# Mutating a minibinder against glycine cleavage system H protein

The target was a bacterial glycine cleavage system H protein: MAEIQGCELPENLYYDIEKDVWAKPLDGNIVMLGMTDVAQTQAGKILHVTFKKVGSMVRKRGNTATIESGKWVGPIPSPVSGEIIEVNEALLKDPLLLNISPYEDAWVSKVKASDLNELSGLLTGKEAVEKYREKITKDQIQCMRCSSQ

The starting binder had 93 residues: SKLTLKELIEFLKALFVVKDGRIQLKPPTGAEIAFELIRQFVRNHGKITKEELEEIKKELWEFLARKYGPEDEDYKEGLGRVLEYLVKKVQNE

This is the structural model for those sequences.
């Protein structure tokens, strides 16, 4: 787990750094996706998630869900093209999971990829961490965790 | 002079930015400034009515979507919920 100015970045994920989205390939050409620690920090306390329906087709960087806080509304663009086959319904009842556990409890959607080669356009490992370091430093981002207390 | 609804809307328009497909209150102080403007309006007029909130939503969406924003109904509804949150938080003080 890399950490840059409080921002956690698992090294075993693929990243669309411009869109602050992570991707985790699973068996069966399925890609699990969510928002990064950078995205949840910039949004602040997340209040609502609106999913695109299961069965919907999305293109790479097409919207899978819309997230809003008290100061921020934005998409979670898909890292790959395909069919949305599952959404994390826990986020409907507890959107704060996106702030607390963006990489584990708060995965957003699973997409059955139509072309897994699209992952080659994303960064992973040390290269992803170093590229994210540039963004975090340039934009002066300091990651924080929202408190439920 | 009292802050009018039209003036409130124009000030709020100036506090939102679009960056990387996201609509947000300008960091670091945009949210605090938005709260203070809404607080001033509520102090002077008693409350923001449902009709006034719908006008704020409509005017901000038309401005942001036309100038900066996406054509996405989920974004429109999300911006509406952000504005509802700001107003509700002030009115529950």
């Amino acid at each position: 787990m890399a950490e840059i100015q409080g921002c956690e970045l698992p090294e075993n994920l693929y990243y669309d750094i411009e869109k602050d989205v992570w991707a985790k390939p699973l068996d069966g050409n399925i890609v699990m996706l969510g928002m990064t620690d950078v995205a949840q920090t910039q949004a602040g306390k997340i209040l609502h998630v609106t999913f695109k329906k299961v069965g919907s087709m999305v293109r790479k960087r097409g919207n899978t869900a819309t997230i809003e806080s008290g100061k921020w509304v934005g998409p979670i663009p898909s890292p790959v093209s395909g069919e949305i086959i599952e959404v994390n319904e826990a986020l409907l009842k507890d959107p704060l999971l996106l702030n607390i556990s963006p990489y584990e409890d708060a995965w957003v959607s699973k997409v059955k990829a139509s072309d897994l080669n699209e992952l080659s356009g994303l960064l992973t490992g040390k290269e992803a961490v170093e590229k994210y370091r540039e963004k975090i430093t340039k934009d002066q981002i300091q990651c924080m965790r929202c408190s439920s207390q | 002079s009292k802050l009018t609804l039209k003036e409130l809307i124009e000030f709020l328009k100036a506090l939102f930015v679009v960056k990387d497909g996201r609509i947000q209150l300008k960091p670091p102080t945009g949210a605090e400034i938005a709260f203070e403007l809404i607080r001033q309006f509520v102090r002077n007029h008693g409350k923001i009515t449902k009709e006034e909130l719908e006008e704020i939503k409509k005017e901000l969406w038309e401005f942001l979507a036309r100038k900066y924003g996406p054509e996405d109904e989920d974004y429109k509804e999300g911006l509406g919920r952000v504005l509802e949150y700001l107003v509700k938080k002030v009115q529950n003080e």

The site centered on target residues 68 to 75, where strand segments flank a short loop. Binder strand 2 paired with the backbone of target K71 and V73, while binder helix 4 lay across neighboring residues, including target L47, H48, T66 and E68.

All structures and binding outcomes here came from computation, not experiment. Every mutation was in the binder, and each mutant was compared with its parent, the best design up to that point.

## G21->I/D74->K/R81->S

Binder G21 grazed target G74 and P75, and binder D74 rested on target T66. Binder R81 contacted target H48, hydrogen-bonded to T50 and formed a salt bridge with E68. The mutant was predicted to bind more weakly and had no reliable pose. Serine cannot form that bridge, though any of the three mutations could have contributed.

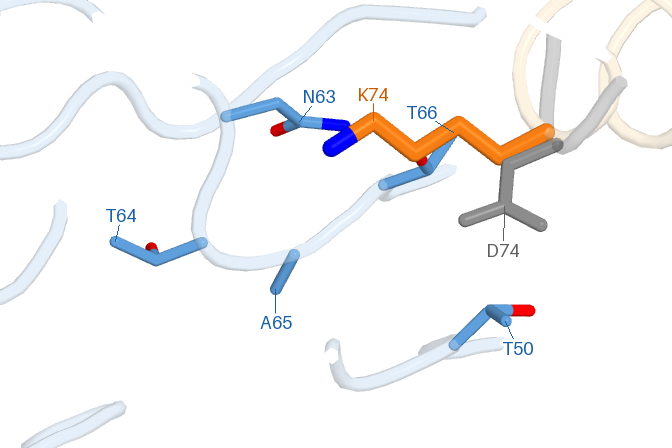
D74->K overlaid on the parent's pose near target T50, N63 and T66, with the old side chain gray, the new one orange and target residues blue. Each close-up shows one of several predicted models, with close polar atoms joined by dashes; the discussion ignores those that don't recur across predictions.

## L86->M

Binder L86, in helix 4, only brushed target G70. Predicted affinity was essentially unchanged, so the parent stayed. Methionine made the same marginal contact, suggesting that neither hydrophobic side chain contributed much.

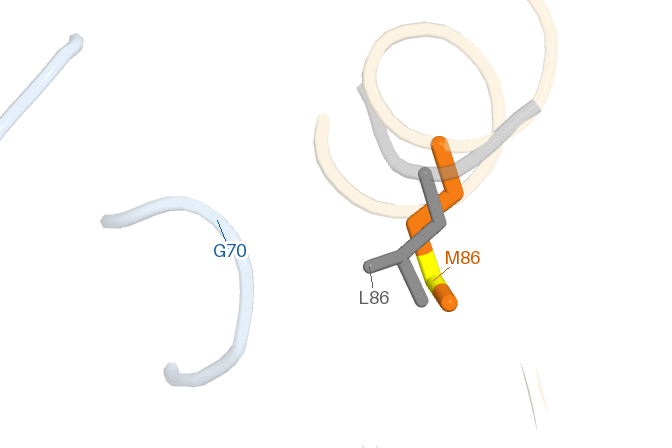
L86->M beside target G70.

## R81->H/L86->D

Binder R81 bridged to target E68, and binder L86 sat at the edge of target G70. This pair was expected to reduce affinity, and its placement was uncertain. Histidine is shorter than arginine and mostly uncharged, so it probably could not replace the salt bridge; the aspartate's share was unknown.

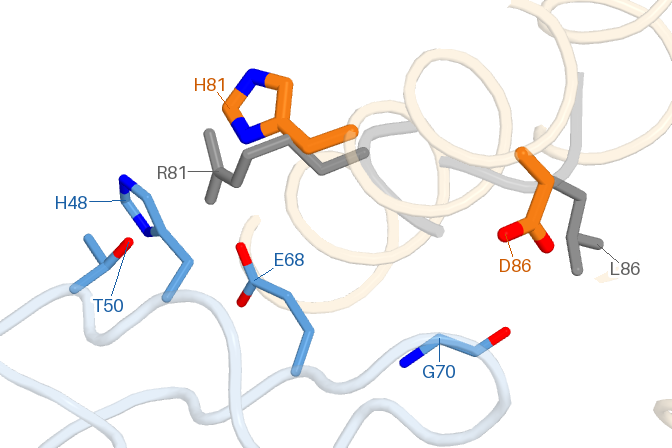
R81->H/L86->D overlaid on the parent's pose with target H48, T50, E68 and G70.

## D20->N/V82->I/L86->N

Binder D20 lay near the like-charged target E18. Binder V82 and L86 only skimmed the target, at residues 68 to 73 and G70 respectively. The result was a predicted gain, and this mutant became the parent.

Binder I82 now packed against target G70, K71, W72 and V73, binder N86 hydrogen-bonded to the target G70 backbone, and binder A31 gained contact with target K71. Charge relief, fuller packing and the new bond were all plausible causes, but none was isolated.

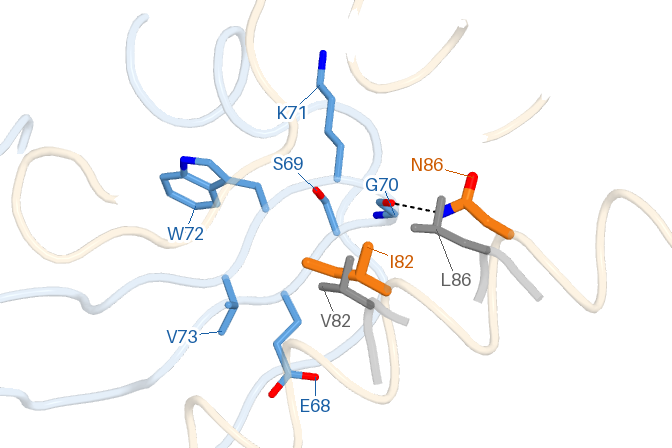
V82->I/L86->N against target residues E68 through V73.

## Q24->E/L79->E/R81->E

Binder Q24 leaned on target W72, binder L79 grazed target V73, and binder R81 paired with target E68. Predicted affinity fell sharply, and no dependable pose emerged. Among other changes, the three glutamates plausibly turned attraction to target E68 into repulsion.

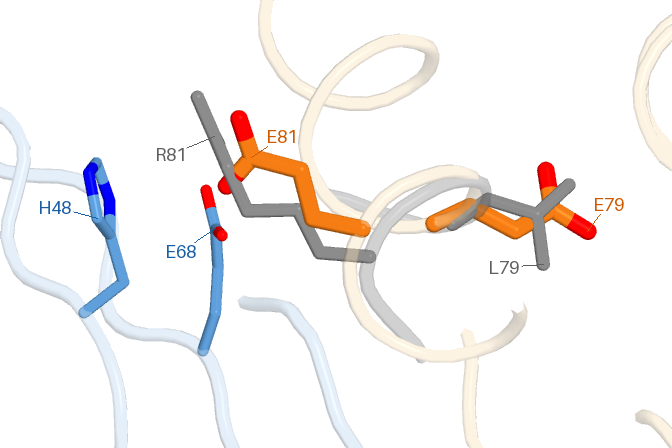
L79->E/R81->E overlaid on the parent's pose with target H48 and E68.

## R22->L/Y75->N

Binder R22, in strand 2, formed a salt bridge with target D20 and lay against W72 and G74. Binder Y75, in helix 4, covered target T66, G74 and P75. The mutant was predicted to bind far more weakly, with no clear docking position. Losing either the charge or the nonpolar surface could have been responsible.

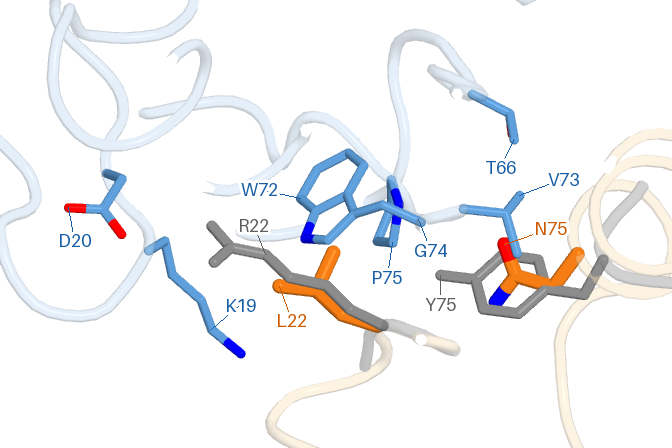
R22->L/Y75->N near target D20, T66, W72, G74 and P75.

## L25->F/R81->E/I82->V

Binder L25 paired with the backbone of target K71 and touched that residue. Binder R81 bridged to target E68, and binder I82 filled space against target residues 70 to 73. A large predicted loss followed, without a trustworthy pose. Charge reversal was again a suspect, alongside altered packing at the other two positions.

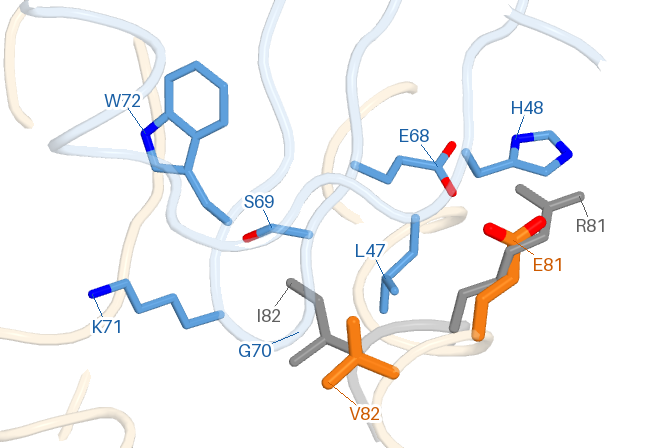
R81->E/I82->V overlaid on the parent's pose near target H48, E68, G70 and W72.

## R81->Y

Binder R81 lay against target H48 while pairing with E68. Tyrosine alone was expected to reduce affinity greatly, and the binder could not be placed reliably. Together with the serine, histidine and glutamate mutants, this suggested that the position needed a long, positive side chain.

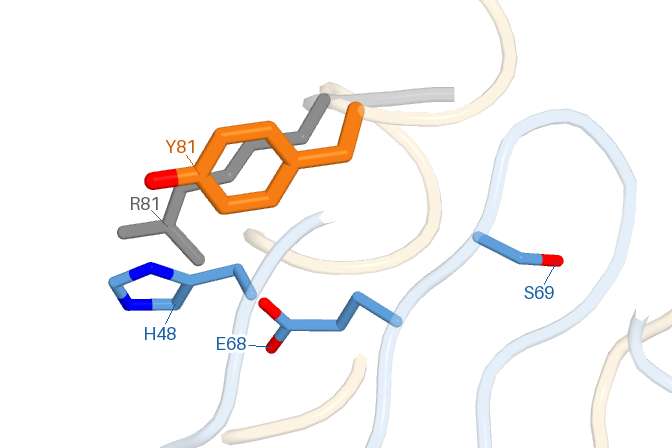
R81->Y near target H48, E68 and S69.

## G78->I

Binder G78, in helix 4, made only glancing contact with target E68 and V73. The mutant was predicted to bind much more weakly and lacked a convincing pose. Glycine probably let the helix approach closely, leaving no room for a branched side chain.

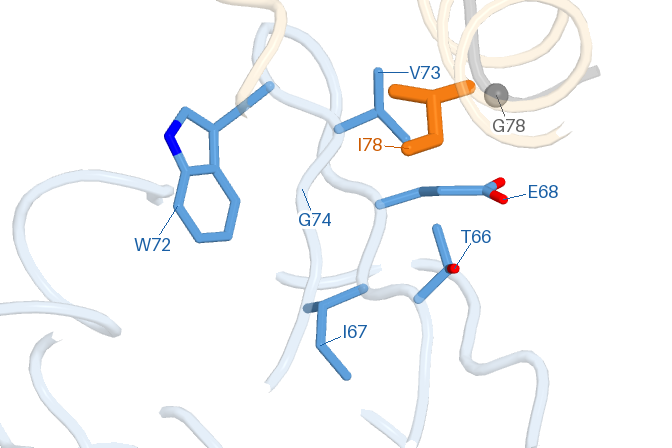
G78->I overlaid on the parent's pose near target T66, E68 and V73.

## Y75->L

The ring of binder Y75 rested on target T66, G74 and P75. Leucine was expected to enhance affinity greatly, and this mutant became the parent. It contacted target V73 and G74 instead, suggesting that a compact aliphatic side chain fitted beside the valine better than a ring did.

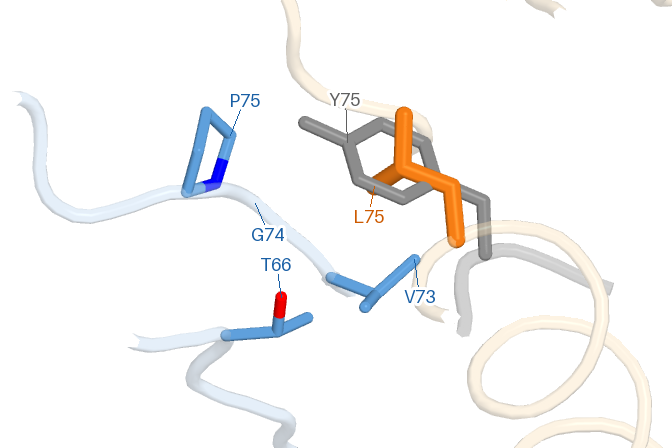
Y75->L with target T66, V73, G74 and P75.

## R22->F/N44->E/Y85->R

Binder R22 bridged to target D20 and hydrogen-bonded to the K19 backbone. Binder N44 had no stable target contact, and binder Y85 lay on target L47 and G70. The combination brought a large predicted loss.

Binder F22 spread across target I67 and residues 72 to 75, and binder R85 bridged to target E68. These additions apparently did not offset losing arginine's polar contacts at position 22 and binder N86's hydrogen bond to target G70.

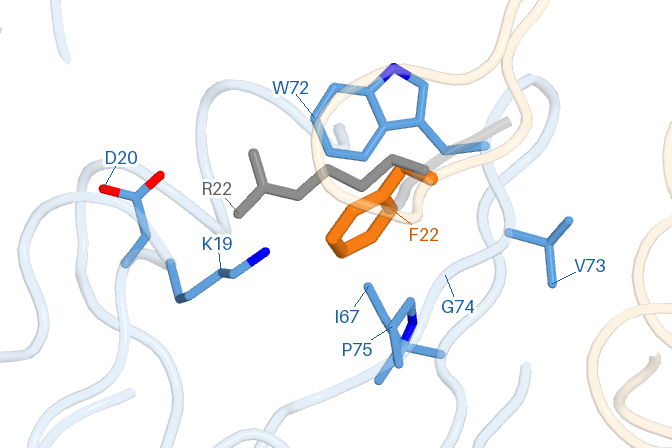
R22->F near target K19, D20, I67 and W72 through P75.

## F63->K/D74->E/L75->A

Binder F63 made no lasting target contact. Binder D74 touched target T66 and, in this parent, bridged to K52; binder L75 sat against target V73 and G74. Predicted binding was much weaker.

Binder E74 hydrogen-bonded to target T66 but lost the bridge, and binder A75 hardly reached target V73. Poorer packing was one likely cause, though lysine at 63 might also have disturbed the binder's fold.

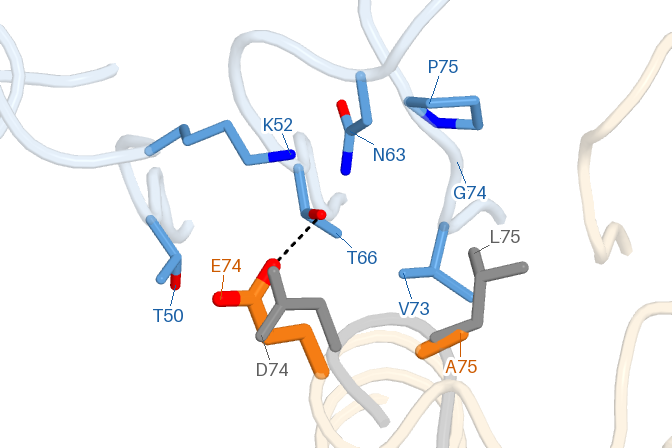
D74->E/L75->A near target T50, K52, T66 and V73.

## A31->I/I82->D

Binder A31, in helix 2, touched target K71, and binder I82 nestled against target residues 70 to 73. This mutant was expected to reduce affinity severely, and its pose was unresolved. Burying aspartate's charge is usually costly, and isoleucine at 31 may have added crowding.

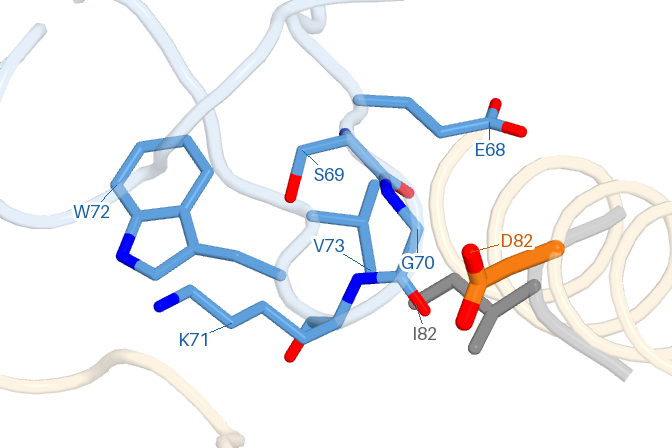
I82->D overlaid on the parent's pose with target E68 through V73.

## G21->A/R22->K/G78->I

Binder G21 skirted target residues 73 to 75, binder R22 engaged target K19, D20, W72 and G74, and binder G78 lay near target E68 and V73. The predicted loss was large, with no credible pose. G78->I had done as much alone, so little could be inferred about the other mutations.

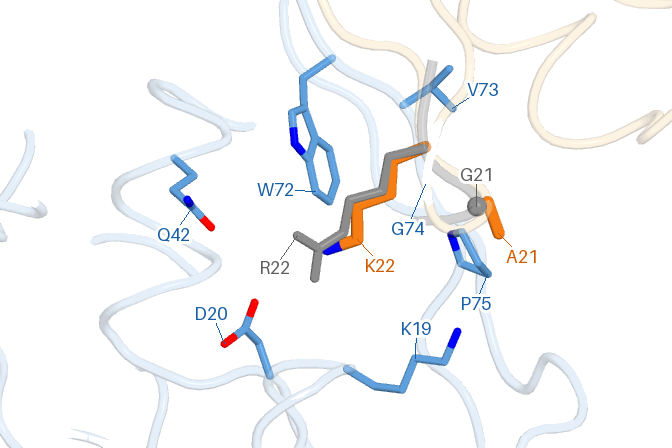
G21->A/R22->K overlaid on the parent's pose near target K19, D20, W72 and G74.

## F35->L/P70->V

Neither binder F35, in helix 2, nor binder P70, in a loop, touched the target consistently. The mutant was predicted to bind more tightly and became the parent.

The new residues also stayed off the target. Binder L75 lost contact with target G74, and binder R81 kept its salt bridge to target E68 but no longer packed against it. The contacts did not explain the gain.

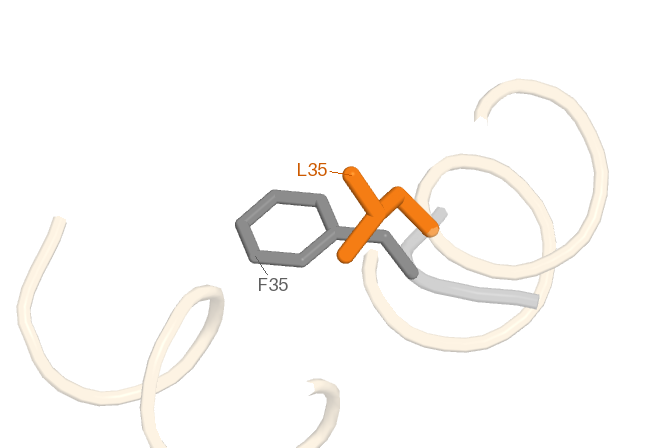
F35->L, with no target residue close enough to draw.

## L75->W

Binder L75 rested on target V73. With tryptophan, predicted affinity dropped steeply. The new ring contacted target P75 instead, much as tyrosine had, suggesting that large aromatics could not settle beside the valine.

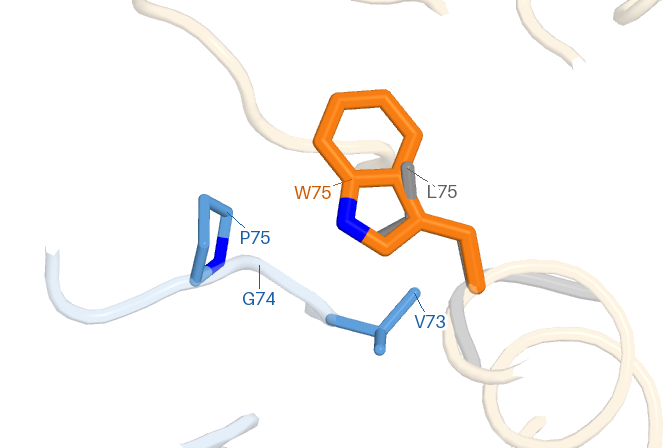
L75->W with target V73, G74 and P75.

## K26->D/L75->A/K88->E

Binder K26 and K88 had no persistent target contacts, while binder L75 met target V73. The mutant was predicted to bind far more weakly. Binder Q24 gained a hydrogen bond to target W72, but alanine again scarcely reached target V73. It was probably too small, although the charge reversals could also have mattered.

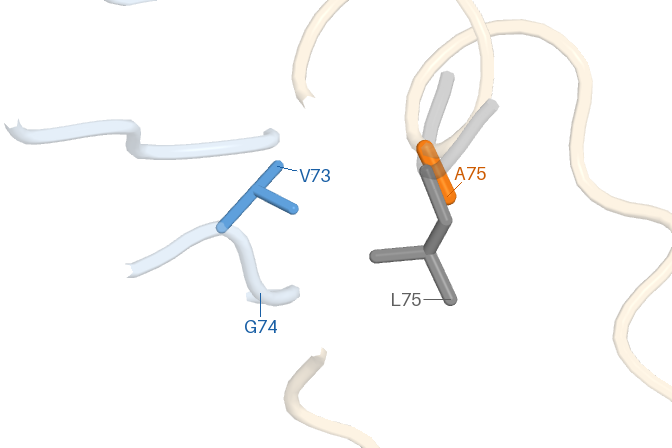
L75->A beside target V73 and G74.

## The final design

The best design overall carried D20->N/F35->L/P70->V/Y75->L/V82->I/L86->N. It had a confidently modeled interface and was predicted to bind far more tightly than the starting binder.

Its sequence was: SKLTLKELIEFLKALFVVKNGRIQLKPPTGAEIALELIRQFVRNHGKITKEELEEIKKELWEFLARKYGVEDEDLKEGLGRILEYNVKKVQNE

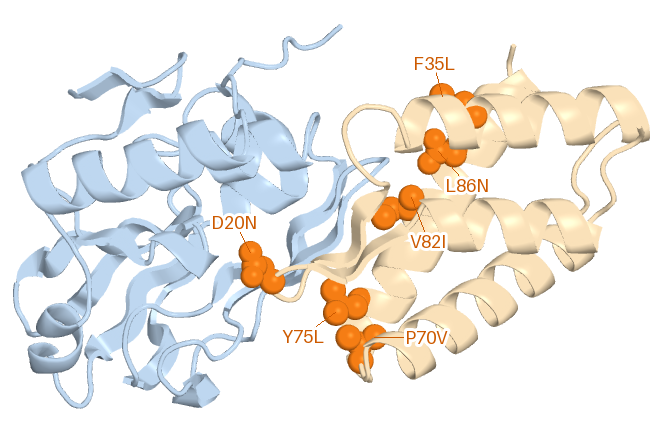
The final complex, with the target pale blue, the binder pale orange and side chains differing from the start as orange spheres.

## What the predictions favored at this site

The favored designs kept binder I23 and L25 paired with the backbone of target V73 and K71, and binder Q24 and Y85 against target W72 and L47 respectively. Two binder arginines met target carboxylates: R81 at E68 and R22 at D20. The evidence was firmer for R81, since R22 was never mutated alone.

Along binder helix 4, the predictions favored glycine at 78 and a medium-sized aliphatic residue, leucine, at 75 against target V73. Isoleucine at 82 and asparagine at 86 suited the target surface around G70, though they were favored only as part of a group.

The clearest things to avoid were bulk at binder position 78, aromatic rings at 75 and loss of the positive charge at 81. Mutants with alanine or asparagine at 75, or aspartate at 82, also had large predicted losses, always in combination with other mutations.